# Side-chain replacements in a minibinder against a DUF3102 protein

The target is a DUF3102 domain-containing protein from Caudoviricetes: MNEIATNDFDYSLLDAKTKEFLEERANIIYGIQSKSAYEIGKQLAKAQKELSTRGYGCFEEWYRSLGFKTTKAYEYINHFKFVSSQNEETKINFFESLPKTLQAQVSKPSANPEVNQAVFDGDITTHKEYKEIIALEKKSD

The starting design is a 69-residue minibinder: QPRLYTEDEAEAFFEDPDRRARFLALAKERGIDFDPLAILAEGEDYMEEEGSKDEPMTVDELFEKVFGN

Folding the sequences together gives this model.
Amino acid sequence: MNEIATNDFDYSLLDAKTKEFLEERANIIYGIQSKSAYEIGKQLAKAQKELSTRGYGCFEEWYRSLGFKTTKAYEYINHFKFVSSQNEETKINFFESLPKTLQAQVSKPSANPEVNQAVFDGDITTHKEYKEIIALEKKSD
Amino acid sequence: QPRLYTEDEAEAFFEDPDRRARFLALAKERGIDFDPLAILAEGEDYMEEEGSKDEPMTVDELFEKVFGN
Repeated sequence: MNEIATNDFDYSLLDAKTKEFLEERANIIYGIQSKSAYEIGKQLAKAQKELSTRGYGCFEEWYRSLGFKTTKAYEYINHFKFVSSQNEETKINFFESLPKTLQAQVSKPSANPEVNQAVFDGDITTHKEYKEIIALEKKSD
Repeated sequence: QPRLYTEDEAEAFFEDPDRRARFLALAKERGIDFDPLAILAEGEDYMEEEGSKDEPMTVDELFEKVFGN
């Protein structure tokens, strides 16, 4: 869910007061990012539905005019559809706490529910682990 | 470490209408029924995350890596 941070920041160089302040700012920013991702995906999904009878190229041209590339547009749409399909607040909160790259994998239409269950069980915690597991499943099939 | 496709390079791969059409036709043959742009997005994601420019893939090879068993 933290789209911006790719490296852990080293808080150990800061006093406890400054660390606590920054962690609070980060939590607020993460909440805004998650809500924004959901709402952006909602609007993209609405536009997709509205344009569905005109061939997919019209929707593509439209979201590109807003600055979205296909992978980013579908990361948002998939996020929205995944969250909208969940009934359990705790599962939604857990999903939104995952690294953004793992959220993108879990929410894909092609995602394997058994591999996703391993994510929700805490057995898979990183995008790299996820990719390794799905690659192994393809070889064994 | 392999040289991966950038986001722009992955999009360029599918700007070729013949590669788009082939990738989507393969999906149709396999009964993959979610929307065409979602299918292309999964192909582009694979190229960015796993695709090696040192070992370039055909569209058919890419499809098998993304959706094949």

The site is mostly helical. It includes a group of tyrosines (Y56, Y63, Y74), a stretch running from K69 through T71, a loop from K108 to S110, and the lysines K131 and K138. The binder lays its third helix across this surface, with the other three helices contacting the margins. Every structure and every effect on binding described here is computed, not measured.

1. The first variant is E42→W. In the binder's third helix, E42 rests against target K108 and hydrogen-bonds to S110, including its backbone. The variant is predicted to perform far worse than the starting design. No reliable bound arrangement emerges, so its contacts are unknown. A bulky indole probably cannot stand in for a carboxylate that accepts hydrogen bonds from this loop.

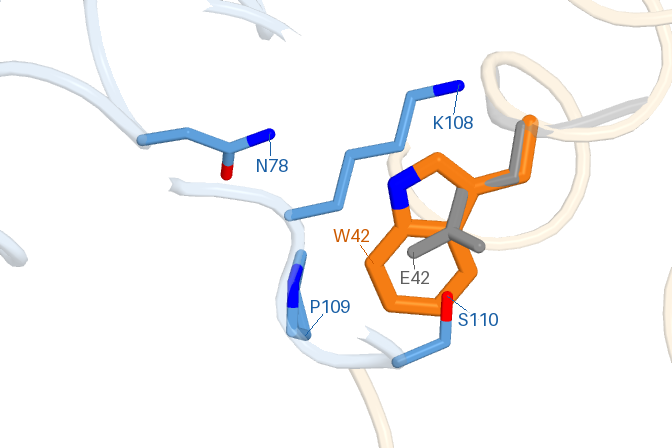
E42→W, overlaid on the earlier pose near target K108, P109 and S110, with the old side chain gray, the new one orange and target residues blue. Dashes in these pictures mark polar contacts in a single prediction; the text counts only contacts that most of the models share.

2. E42→R puts a long, positive side chain in place of the same glutamate, beside target K108 and S110. This likely disfavors complex formation strongly. Again the binder finds no convincing placement. Arginine donates hydrogen bonds where glutamate accepts them, and its charge may also be repelled by K108.

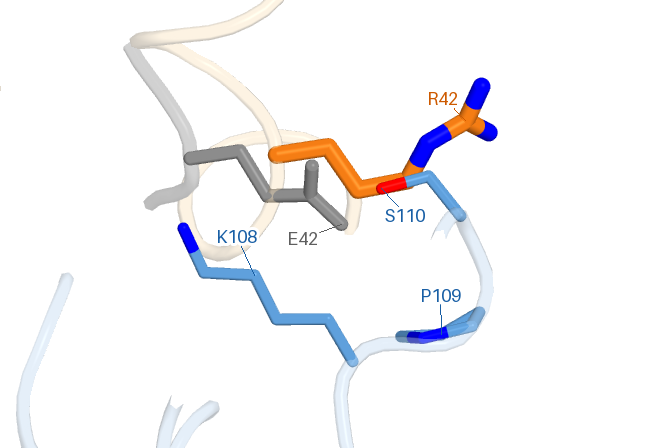
E42→R beside target K108, P109 and S110.

3. L37→N replaces a third-helix leucine that nestles among target Y56, E60, Y63 and Y74. The model treats this as a large affinity-reducing change, and the complex becomes too uncertain to read. Asparagine is close to leucine in size but polar, which suggests that this tyrosine-lined patch needs a hydrophobic partner.

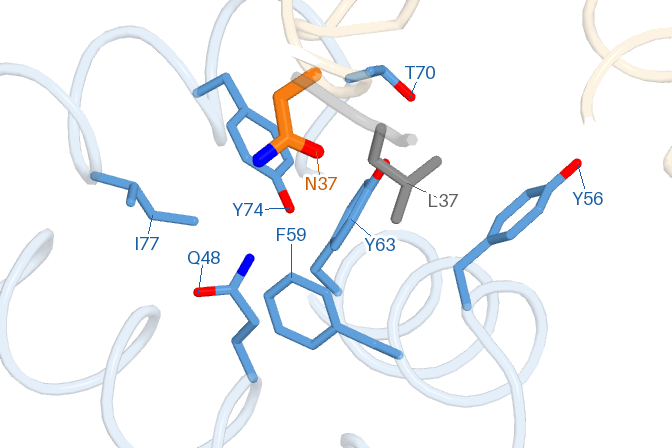
L37→N, overlaid on the earlier pose among target Y56, F59, Y63 and Y74.

4. F67→L trades an aromatic ring in the binder's fourth helix, lying against target S110, for a smaller aliphatic group. Against the target, the variant is predicted to do far worse than the starting design. It yields no dependable pose. The modest contact with S110 hardly explains so large a loss, though the ring might also support the binder's own fold.

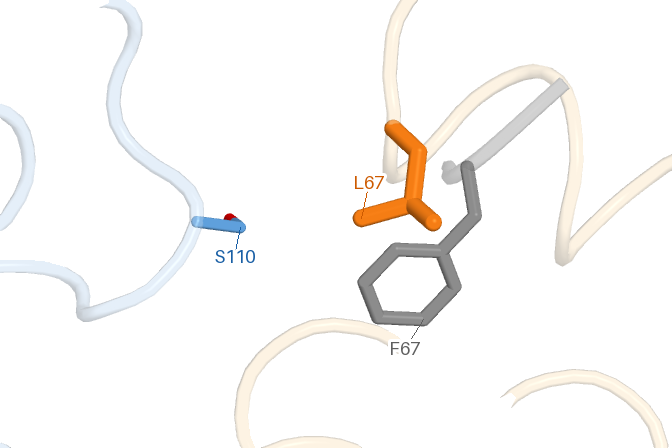
F67→L next to target S110.

5. K65→S shortens a fourth-helix residue whose backbone hydrogen-bonds to target K138. The prediction is that this strongly disfavors the complex, with no trustworthy docking left. Serine has the same backbone atoms, so the contact does not account for the result. Its weaker preference for helices is one possible cause.

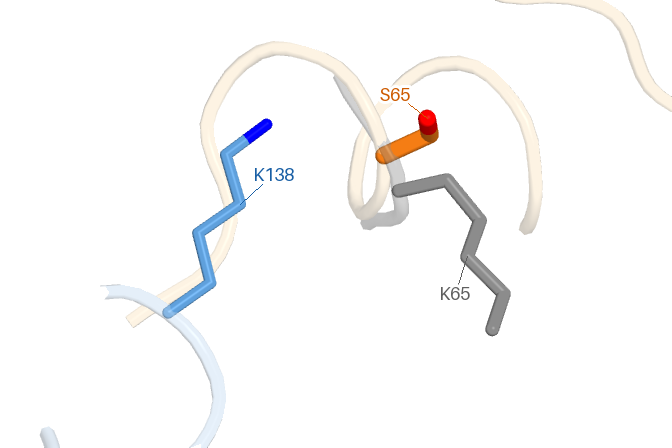
K65→S, overlaid on the earlier pose near target K138.

6. E48→M changes a third-helix glutamate that only grazes target T71. This is predicted to be a large affinity-enhancing change, and the variant becomes the best design so far. M48 now packs against T71. A flexible, nonpolar side chain can plausibly cover the threonine's methyl group without the cost of pulling a charge out of water.

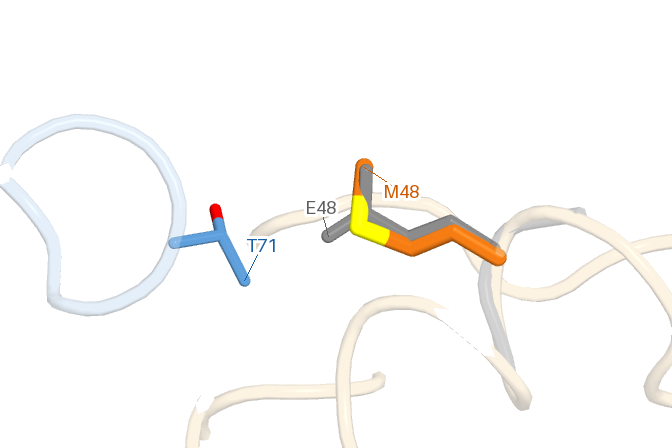
E48→M beside target T71.

7. With M48 carried forward, E44→W replaces the glutamate one helical turn earlier, which also leans on target T71. The variant's computed performance is far worse than that of the best design so far. The model cannot place it with confidence. The indole may be too large for this spot, or the glutamate's polarity may matter.

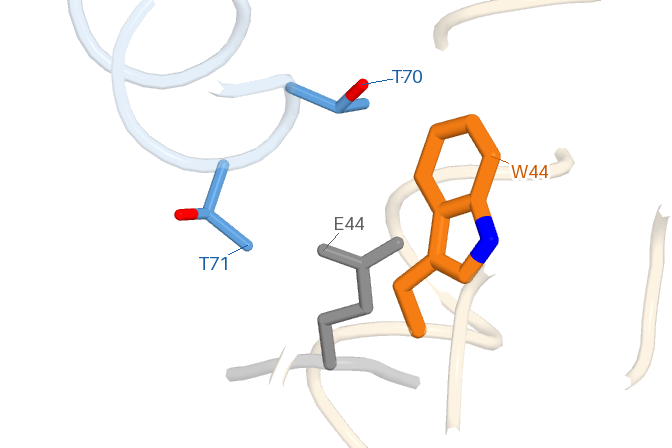
E44→W near target T70 and T71.

8. E11→D shortens an acidic side chain in the binder's first helix. E11 forms a salt bridge with target R64, lies against K69 and hydrogen-bonds to the backbone of T70. The replacement likely favors complex formation, and this variant, with both D11 and M48, is now the best design so far. D11 keeps the R64 and K69 contacts but gives up the bond to T70, while binder E49 gains a contact with target H127. The shorter acid may hold its salt bridge with less loss of flexibility, or let the binder settle a little differently.

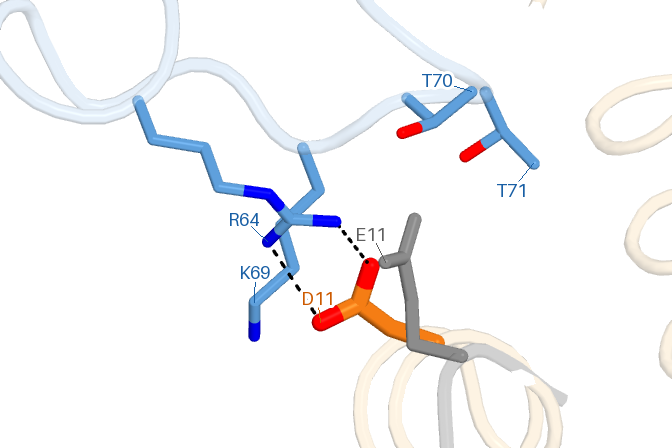
E11→D with target R64, K69, T70 and T71.

9. E42→D applies the same shortening to the glutamate that meets target K108 and S110. In the modelled complex, this reduces affinity sharply. The binder adopts a different pose, in which D42 still hydrogen-bonds to S110 but loses the bond to its backbone and the packing on K108. Together with the tryptophan and arginine results, this suggests that the loop needs both glutamate's charge and its reach.

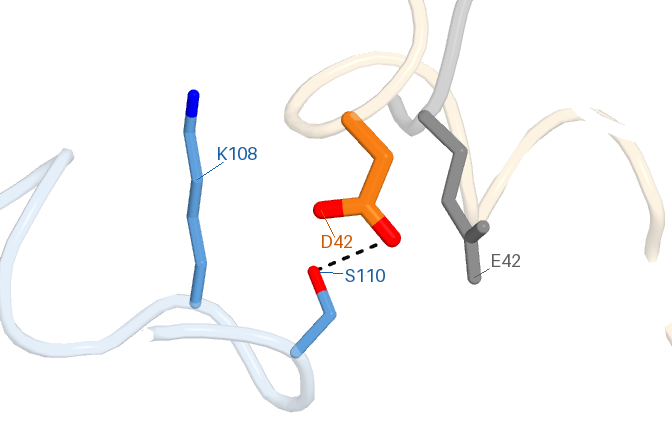
E42→D near target K108 and S110, with the old binder overlaid on the new pose.

10. E49→F replaces a third-helix glutamate that hydrogen-bonds to target Q105, touches H127 and forms a salt bridge with K131. The variant is predicted to fall far short of the best design so far, and no credible complex is found. A phenyl ring can supply neither the hydrogen bond nor the charge pairing, which is the likely problem in such polar surroundings.

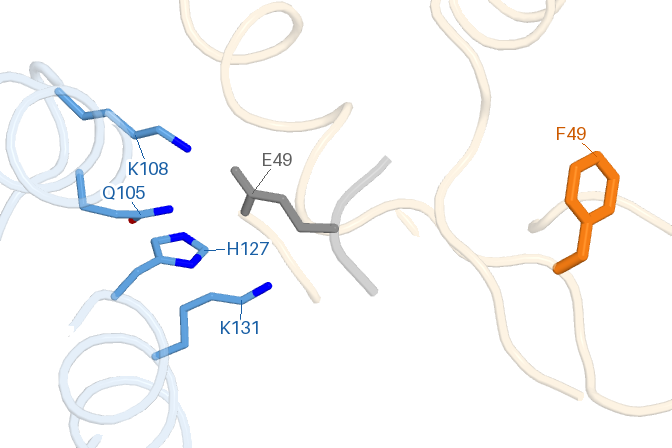
E49→F, overlaid on the earlier pose among target Q105, K108, H127 and K131.

11. D11→W puts a large aromatic where the binder's aspartate pairs with target R64 and touches K69. This likely disfavors complex formation. W11 packs against R64, but the salt bridge and the K69 contact are gone. Elsewhere, binder D45 gains a contact with target T71, while M48 comes away from T71 and E49 from H127. Packing on the arginine seems a poor substitute for pairing with its charge.

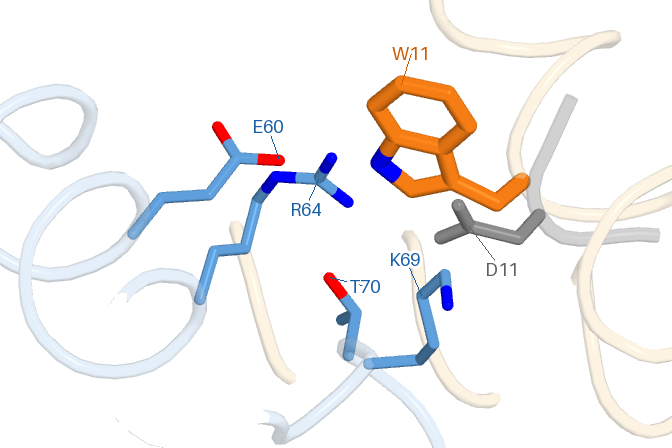
D11→W with target E60, R64, K69 and T70.

12. A38→L enlarges a small third-helix residue that sits against target Y74. The computed effect is a large drop in affinity. L38 touches both Y74 and P109, but binder F34 loses its contact with P109, and E42 loses its packing on K108 and its bond to the S110 backbone. The extra bulk appears to wedge the target loop and the binder apart, costing more than the new contact earns.

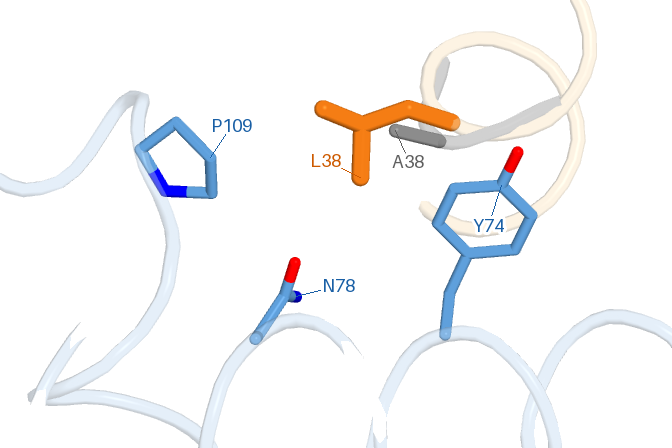
A38→L with target Y74, N78 and P109.

13. E49→D keeps the charge but shortens the side chain that reaches target Q105, H127 and K131. Against the target, this variant is predicted to perform far worse than the best design so far. The pose changes, and D49 forms a salt bridge with K138 in place of the earlier contacts. Since neither phenylalanine nor aspartate serves here, the position probably needs an acid of glutamate's length.

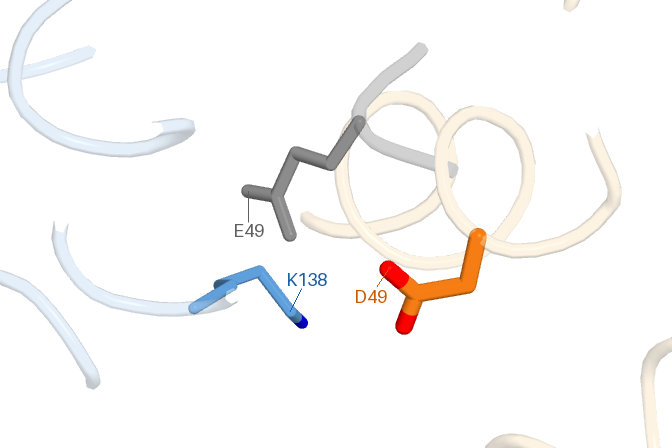
E49→D near target K138, with the old binder overlaid on the new pose.

14. L24→D introduces a charge in the binder's second helix, where leucine packs against target Y56. This likely works heavily against complex formation. The binder's position on the target is left unresolved. Aspartate offers the tyrosine ring little nonpolar surface, and it may also weaken the helix.

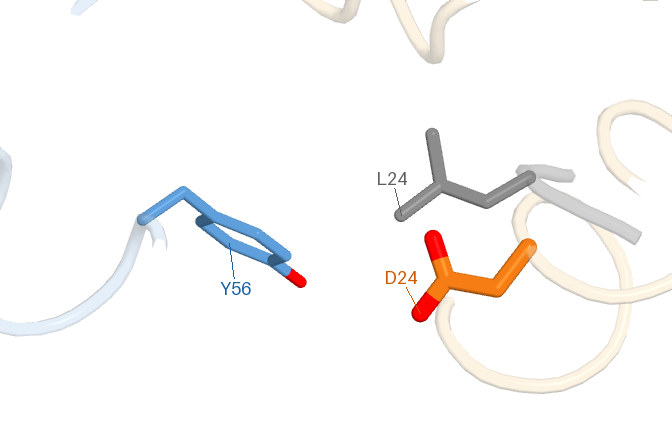
L24→D, overlaid on the earlier pose beside target Y56.

15. D45→S removes a third-helix carboxylate that lies against target K108 and forms a salt bridge with it. The change is predicted to be roughly affinity-neutral, and D45 is retained. S45 only brushes T71 and K108. The lost salt bridge apparently adds little, perhaps because water competes for it or because binder E42 remains close to the same lysine.

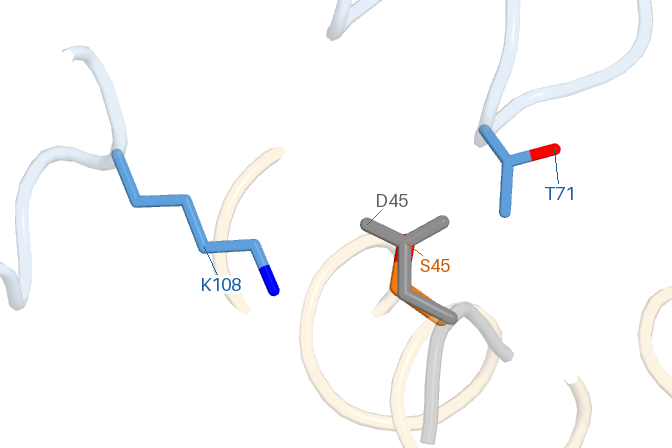
D45→S with target T71 and K108.

16. D35→E lengthens a residue in the loop before the binder's third helix. D35 hydrogen-bonds to target Q48 and Y74 and also packs on Y74. The variant is modelled as performing on par with the best design so far, which keeps D35. E35 holds on to Y74 but loses Q48, and binder E49 gains a salt bridge with target K108. Either the loss and gain offset each other, or the Q48 bond contributes little.

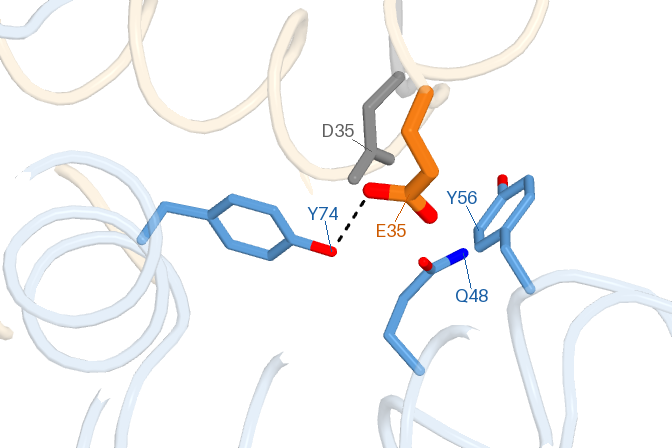
D35→E with target Q48, Y56 and Y74.

17. R20→M removes a positive charge from the binder's second helix. R20 forms a salt bridge with target E60, though it also lies near the like charge of R64. The replacement likely disfavors complex formation. M20 makes only glancing contact with target Y56, and binder L24 no longer packs on that ring. The salt bridge seems to outweigh any repulsion from R64, and it may help hold this helix against the target.

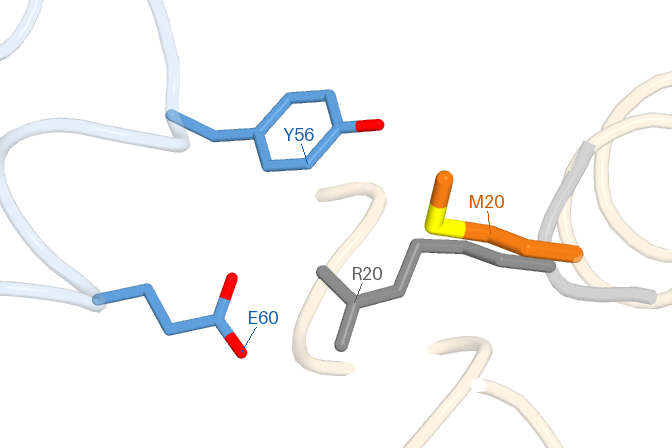
R20→M with target Y56 and E60.

18. K65→R swaps one long, basic side chain for another at the residue whose backbone bonds to target K138. Predicted affinity is about unchanged, and K65 stays. R65 makes the same backbone hydrogen bond. Given the serine result, length, positive charge or helix preference may matter here, although the interface contacts cannot say which.

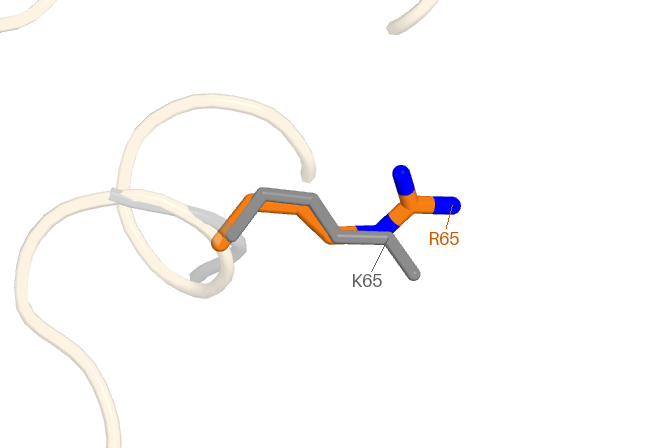
A close-up of K65→R, with no target residue near enough to be drawn.

The best design overall carries E48→M and E11→D. It is predicted to bind far better than the starting design, and its interface is modelled with confidence.

Its sequence is: QPRLYTEDEADAFFEDPDRRARFLALAKERGIDFDPLAILAEGEDYMMEEGSKDEPMTVDELFEKVFGN

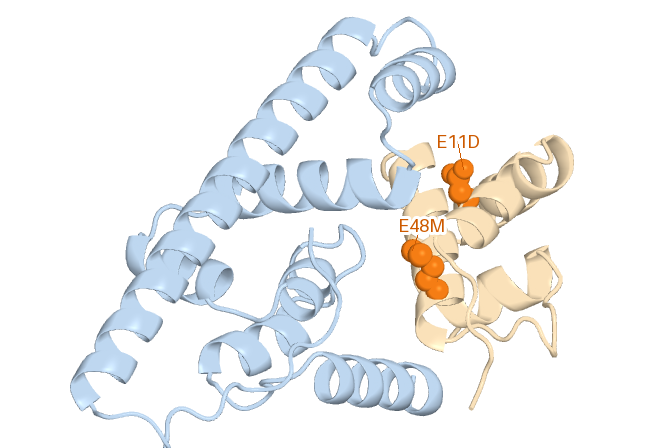
The whole final complex, with the target pale blue, the binder pale orange and the side chains that differ from the start as orange spheres.

For this target, the predictions favor a binder whose third helix carries most of the interface. They call for hydrophobic side chains at binder L37 and L24 against the target's tyrosines, a small residue at A38 against Y74, and methionine at position 48 against T71. Binder positions 42 and 49 do best with full-length glutamates, the first facing target K108 and S110 and the second facing Q105, H127 and K131.

At the margins, the predictions favor aspartate at binder position 11 opposite target R64, and arginine at 20 opposite E60. They also favor keeping F67 and a long, basic residue at 65, for less clear reasons. Position 35 accepts either acid, and 45 tolerates serine. The changes to avoid, by these calculations, are polar groups at 24 or 37, extra bulk at 38, shorter acids at 42 or 49, and large aromatics in place of the acids at 11, 42, 44 or 49.